Researcher: The target is acyl carrier protein from Nocardia: MTHNRIHTSSEVTDTVLRMFGTELDTEVRPHDAISDLSAIDSVKLMRLVTDLEDHYRISLDDDAVFTVTTVGDLIDLVSTTLDSQP

The starting nanobody, numbered sequentially along its chain, is: QVQLVESGGGVVQPGRSLRLSCAASGSDFILLVMGWYRQAPGKQRELVASINLILDTTNYADSVKGRFTISRDNSKNTMYLQMNSLKPEDTAVYYCYAIASTLDSSGNRVRGIYWGQGTQVTVSS

This is the structural model for those sequences.
Amino acid sequence: MTHNRIHTSSEVTDTVLRMFGTELDTEVRPHDAISDLSAIDSVKLMRLVTDLEDHYRISLDDDAVFTVTTVGDLIDLVSTTLDSQP
Amino acid sequence: QVQLVESGGGVVQPGRSLRLSCAASGSDFILLVMGWYRQAPGKQRELVASINLILDTTNYADSVKGRFTISRDNSKNTMYLQMNSLKPEDTAVYYCYAIASTLDSSGNRVRGIYWGQGTQVTVSS
């Protein structure tokens, strides 16, 4: 008798794209390489990741965070982390 | 916690070189990224160079590509910025930064951003 998580893969996608798009004031797509987003450096990426961790109440693995190359890779990391929570 | 100590700044003529260093110290930390930002008077702080310590990849601002080289000494948690062919527009305070994983008081891993106090580089004829 516990509340189920309601975070779907589609909802995670929408949230990540919105957070990146708001930071960059532009449309962001999953296949975009993070290195090609001109306003994103490692410090800003770290802040966006921290915001996602706070939003979902999760802790993303440090090695995984710093090996993602596309926005979609980050979406997958968030989704996988949510699915593996007890 | 992580402490960052920069050194190597100074006053040089255009075309000359400087080498900055940044040493990280502290307890129970893992470095994820190290790099340099700079801030000229009246301007926003901007990325100069960084190294992703997980992938061992480097990133450079377009304005410094081919002139600056970031490197590290893994055995000493020390990062270097070799600055060649310096120009007056390179004049700024240079800040070392690191992204690191540390332990909080409960023993949990937390990720943080750490900054040095900055070192002045002045390039003038």

Modeller: Every structure and binding outcome here comes from prediction rather than measurement.

Researcher: The first step makes the nanobody swaps L32Y in CDR1 and I54N, L55I and N59T in CDR2. L32 rests against target D62 and F66, I54 against target F66, and L55 against target T67; N59 has no steady partner. Is this expected to increase affinity?

Modeller: Yes, an increase is expected, and all four carry forward. Y32 also reaches target D63, while N54 keeps the F66 contact and hydrogen-bonds to target D63 and T67. I55 and T59 behave like their predecessors. Polar groups may suit this polar rim, though no swap is isolated.

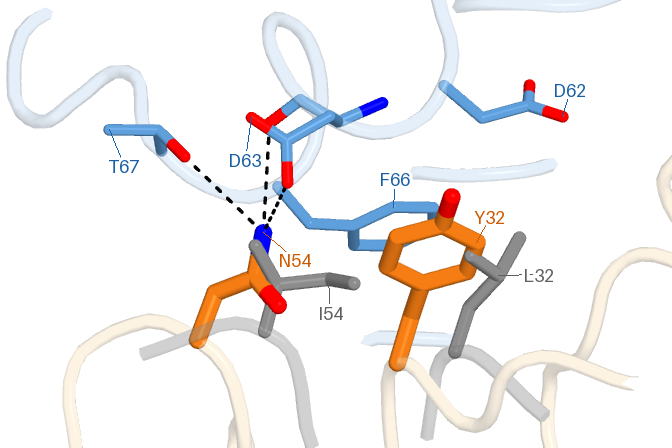
I54N and L32Y beside target D62, D63, F66 and T67, with old side chains gray, new ones orange and target residues blue. Each close-up shows one of several predicted models, with close polar atoms joined by dashes; only those that persist from model to model count as bonds in the text.

Researcher: Next come Y32W, V33I, I55L and G112P. Y32 meets target D62, D63 and F66, V33 target S42 and F66, and I55 target T67; G112 grazes target M46. Harmful or helpful?

Modeller: Very harmful, by prediction. No reliable pose emerges, so contacts cannot explain it. The larger CDR1 side chains might crowd target F66.

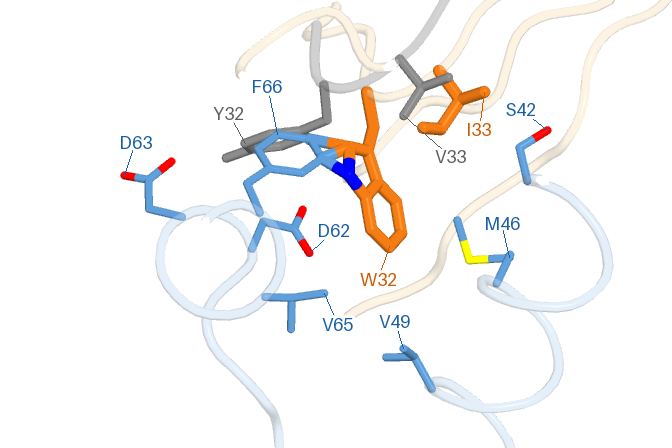
Y32W and V33I near target S42, D62, D63 and F66.

Researcher: V33S and G112D change the valine against target S42 and F66 and the CDR3 glycine near target M46. Would this variant be preferred over the best design so far?

Modeller: Yes, it is predicted to bind better, and both swaps stay. S33 only brushes target F66, and D112 has no stable contact. However, framework Y37 gains hydrogen bonds to the backbone of target S42 and V43, so a smaller residue 33 may let the nanobody settle differently.

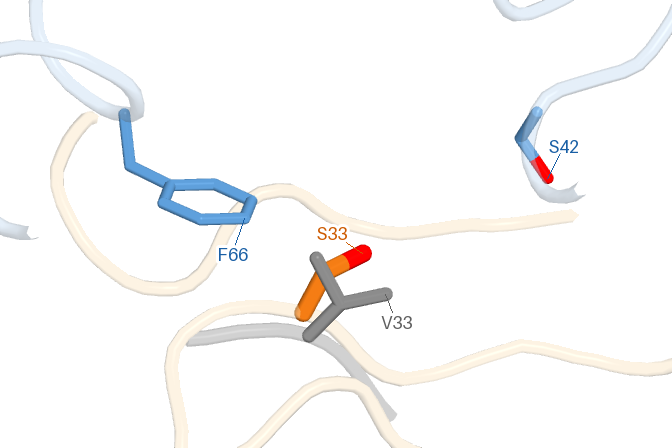
V33S beside target S42 and F66.

Researcher: Take Y32T, I55P, T57N and R111Y. Y32 covers target D62, D63 and F66, I55 meets target T67, and T57 skims target S35. In CDR3, R111 forms salt bridges with target E53 and D62 and lies against target M46 and F66. Should affinity rise?

Modeller: No, a large decrease is expected, with no dependable pose. Tyrosine cannot replace arginine's positive charge, which is one plausible cause among four changes.

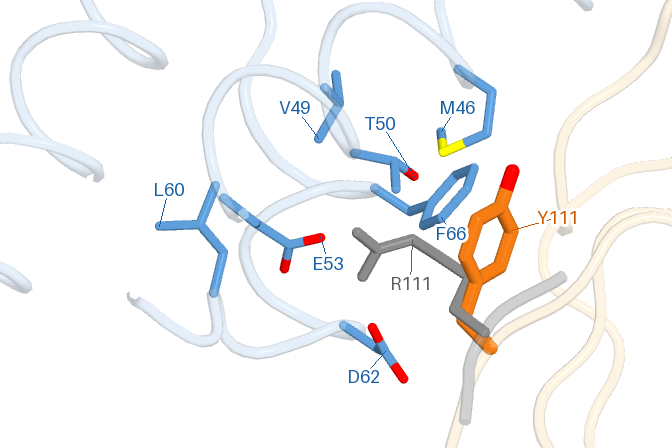
R111Y laid onto the earlier pose, near target M46, E53, D62 and F66.

Researcher: What about Y32H, S33T, Y97R and I99Y? Y32 and, lightly, S33 touch the patch around target F66. In CDR3, Y97 hydrogen-bonds to target S42 and contacts target V43, while I99 sits against target M46 and F66. Do they hurt or help?

Modeller: They are predicted to hurt badly, and the binding geometry is uncertain. A charge at 97 and a bulky ring at 99 may fit this largely hydrophobic surface poorly.

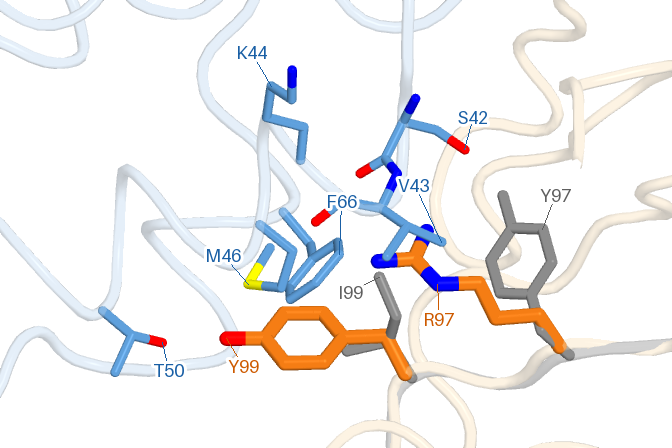
I99Y and Y97R laid onto the earlier pose, near target S42, V43, M46 and F66.

Researcher: I99A and R111V shorten two side chains touching target M46 and F66, one also paired with target E53 and D62. Would this variant be preferred?

Modeller: No, the best design so far is predicted to bind far better. The variant cannot be placed reliably; losing both nonpolar bulk and positive charge is a likely reason.

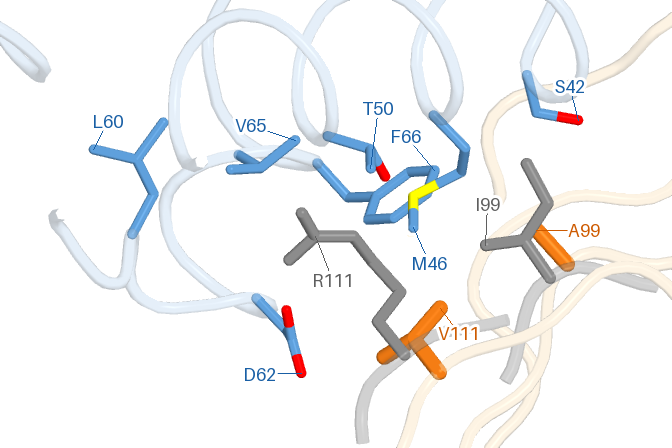
R111V and I99A near target M46, D62 and F66.

Researcher: Y32G and Y97L remove the rings lying against target D62, D63 and F66 and against target S42 and V43, respectively. Is higher affinity expected?

Modeller: No, a steep drop is expected. G32 hardly reaches target F66, and L97 only grazes target V43, with no hydroxyl for target S42. Binder Y37 also loses contacts. One or both tyrosines probably help seat the nanobody.

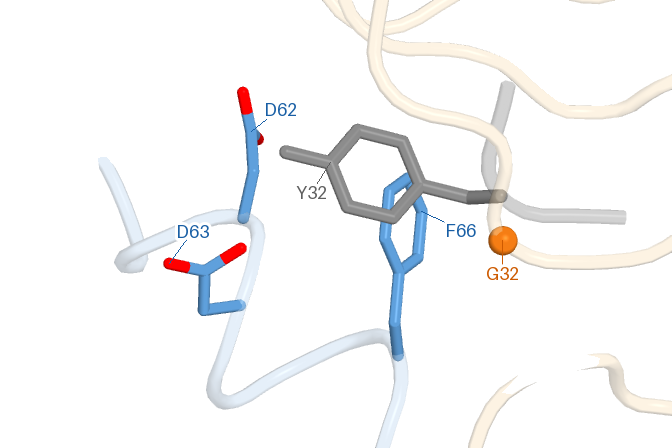
Y32G beside target D62, D63 and F66.

Researcher: T57I alters a faint contact with target S35, and R111S replaces the partner of target E53 and D62. Is that harmful or helpful?

Modeller: Strongly harmful, the prediction says. I57 remains marginal. S111 hydrogen-bonds to target D62, but the salt bridges and the contacts with target M46 and F66 disappear, which probably explains the loss.

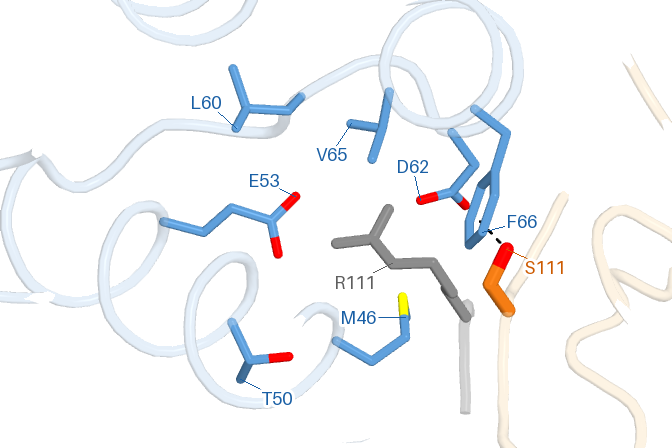
R111S near target M46, E53, D62 and F66.

Researcher: N52M replaces a CDR2 residue hydrogen-bonded to the backbone of target F66, and R111N replaces the arginine bridging target E53 and D62. Would this pair engage the target better?

Modeller: No, modelled binding is much weaker. M52 lies against target S42 and F66 but loses the hydrogen bond. N111 touches target M46 and hydrogen-bonds to target D62, yet a neutral amide seems a poor substitute for a charge.

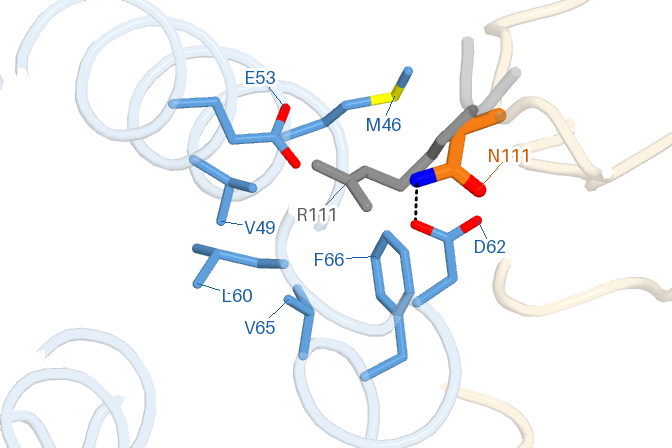
R111N near target M46, E53, D62 and F66.

Researcher: This step makes T102V and I113V in CDR3. T102 has no lasting contact, and I113 rests on target V43 and M46. Is affinity expected to increase?

Modeller: Yes, a gain is expected, and both are kept. V102 stays free, V113 keeps the same partners, and binder S101 regains a hydrogen bond to target D62 lost in the first step. A smaller hydrophobe may help the loop settle, though either swap could be responsible.

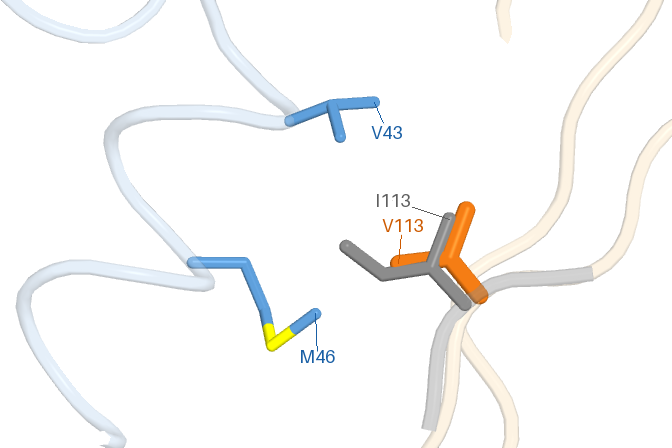
I113V beside target V43 and M46.

Researcher: Now S33D and S101T. S33 brushes target F66, and S101 hydrogen-bonds to target D62. Harmful or helpful?

Modeller: Harmful, as modelled. D33 gains a hydrogen bond to target S42, but T101 touches target D62 without bonding to it. The lost bond, or extra negative charge facing an acidic target, may outweigh the gain.

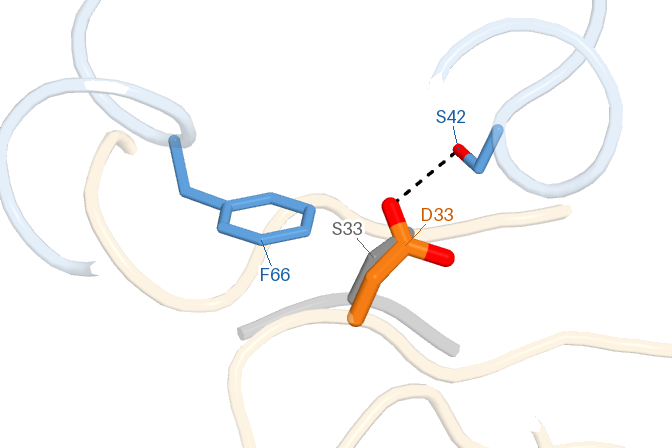
S33D beside target S42 and F66.

Researcher: S50R changes a CDR2 serine skimming target S38 and S42, and S101N changes the serine bonded to target D62. Would this beat the best design so far?

Modeller: No, it is predicted to bind far worse, without a trustworthy pose. There may be too little room for the longer side chains.

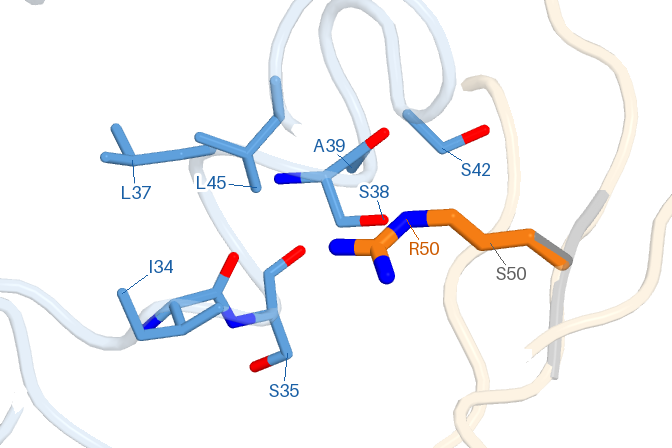
S50R laid onto the earlier pose, near target S35, S38, A39 and S42.

Researcher: S106L and N108R change CDR3 residues with no steady hold on the target. Should affinity improve?

Modeller: No, essentially no change is expected, and neither is kept. The new side chains also find no partner, probably because they face solvent.

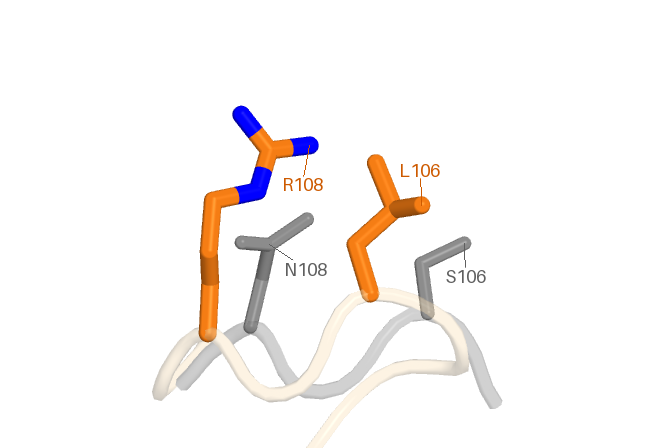
S106L and N108R, with no target residue close enough to draw.

Researcher: I99L reshapes the residue against target M46 and F66, while S101T alters the serine bonded to target D62. Does that harm or help?

Modeller: It greatly harms predicted binding. L99 keeps the same partners, but T101 again loses the hydrogen bond, and binder R111 loses contact with target F66. Branching may matter at these positions even when the chemistry stays similar.

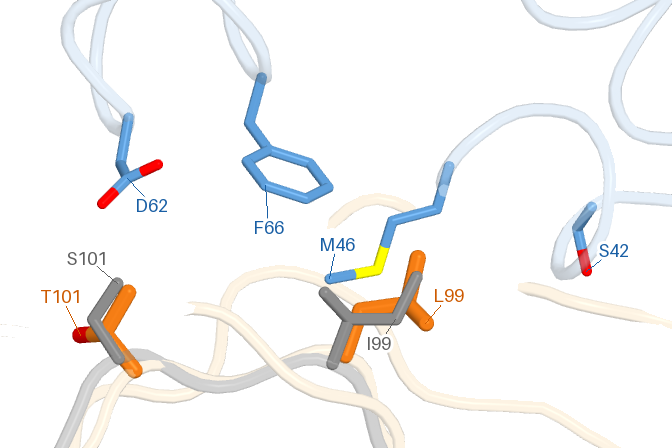
I99L and S101T near target S42, M46, D62 and F66.

Researcher: Consider T57E, Y97K, S101P and R111P. T57 grazes target S35, Y97 holds target S42 and V43, and S101 bonds to target D62. R111 now engages target T50, E53, D62 and F66. Would this variant be preferred?

Modeller: No, the best design so far has much stronger computed binding. No clear pose appears. The prolines remove side-chain hydrogen-bond donors and may also distort CDR3.

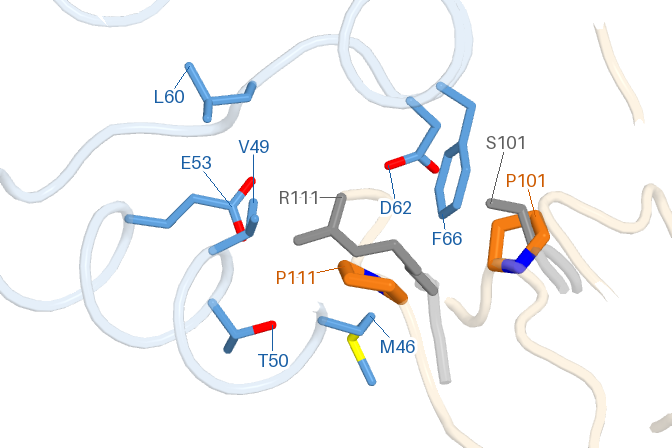
R111P and S101P laid onto the earlier pose, near target T50, E53, D62 and F66.

Researcher: D56G in CDR2 comes with N108R; neither original residue consistently touches the target. Is an affinity increase expected?

Modeller: No, it is expected to stay about level, so neither is adopted. Both positions remain out of steady contact, which probably explains their tolerance.

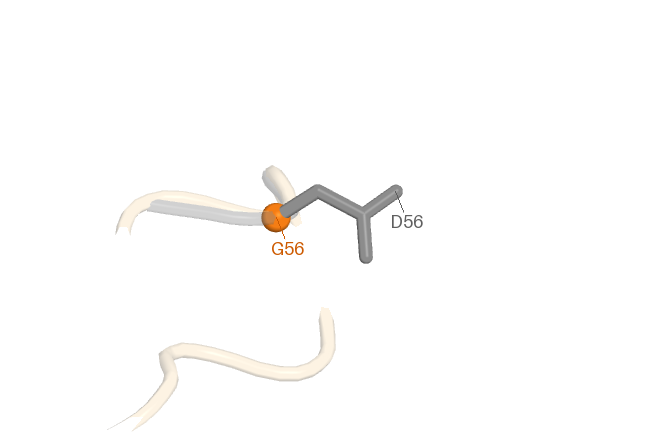
D56G, with no target residue near enough to show.

Researcher: R111K retains the charge facing target E53 and D62, while V113Y enlarges the residue against target V43 and M46. Harmful or helpful?

Modeller: Severely harmful in the prediction, leaving the pose unresolved. Lysine may miss arginine's broad hydrogen-bonding reach, or tyrosine may crowd the target helix; this pair cannot separate them.

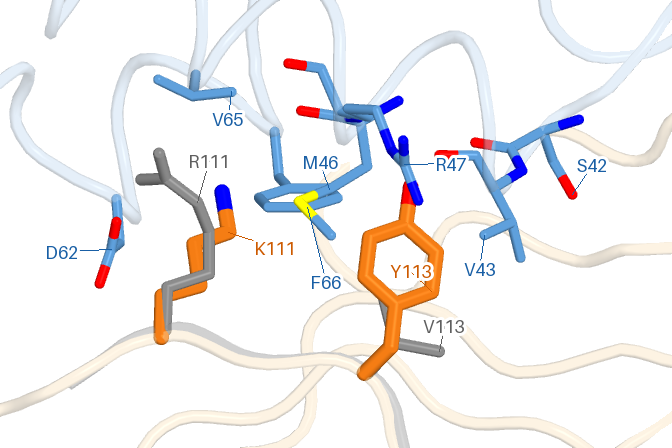
R111K and V113Y laid onto the earlier pose, near target V43, M46, D62 and F66.

Researcher: I99K and V113N replace the isoleucine on target M46 and F66 and the valine on target V43 and M46. Would that variant be favored?

Modeller: No, it is predicted to bind far more weakly, with no convincing pose. Burying a charge and an amide against nonpolar side chains is probably costly.

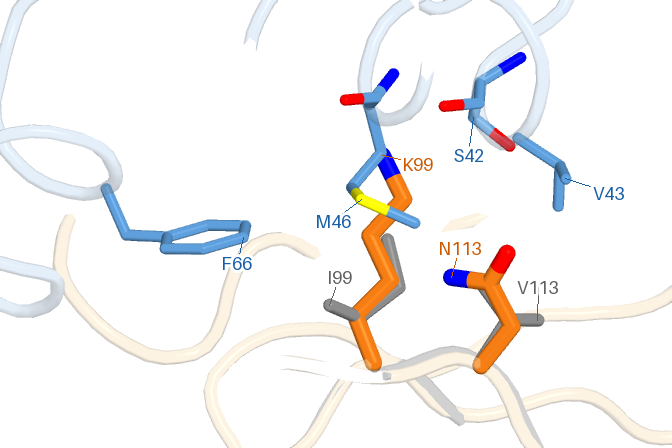
I99K and V113N laid onto the earlier pose, near target V43, M46 and F66.

Researcher: Which design is best overall?

Modeller: The one carrying L32Y, V33S, I54N, L55I, N59T, T102V, G112D and I113V. It has a confidently modelled interface and is predicted to bind far better than the start: QVQLVESGGGVVQPGRSLRLSCAASGSDFILYSMGWYRQAPGKQRELVASINLNIDTTTYADSVKGRFTISRDNSKNTMYLQMNSLKPEDTAVYYCYAIASVLDSSGNRVRDVYWGQGTQVTVSS

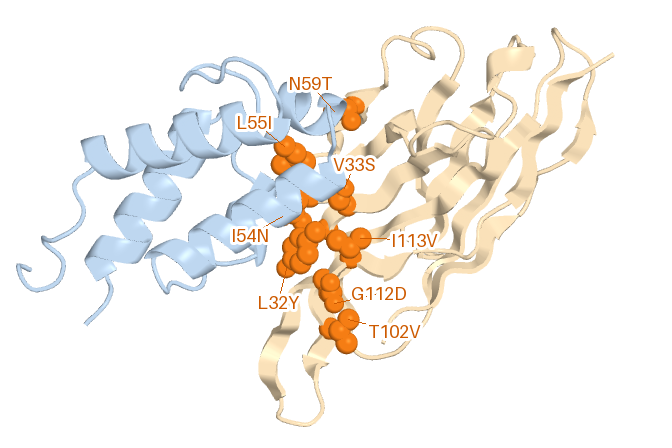
The final complex, with the target pale blue, the binder pale orange and side chains that differ from the start as orange spheres.

Researcher: What does this target want from a binder?

Modeller: The predictions favor closely fitted aliphatic side chains, binder I99 and V113, over target V43, M46 and F66. Tyrosines add both surface and polarity: Y32 covers target D62, D63 and F66, while Y37 and Y97 hydrogen-bond around target S42. Binder N52 and N54 offer amides to the target backbone, and small serines suit positions 33 and 101. At 111, the predictions favor arginine, pairing with target E53 and D62; every variant replacing it fares far worse.

They disfavor charged or polar residues on the hydrophobic patch, extra bulk at 33, 50, 101 or 113, and losing the tyrosines at 32 and 97. Positions 56, 106 and 108 appear tolerant. Since the swaps always come in groups, each single-position preference remains an inference.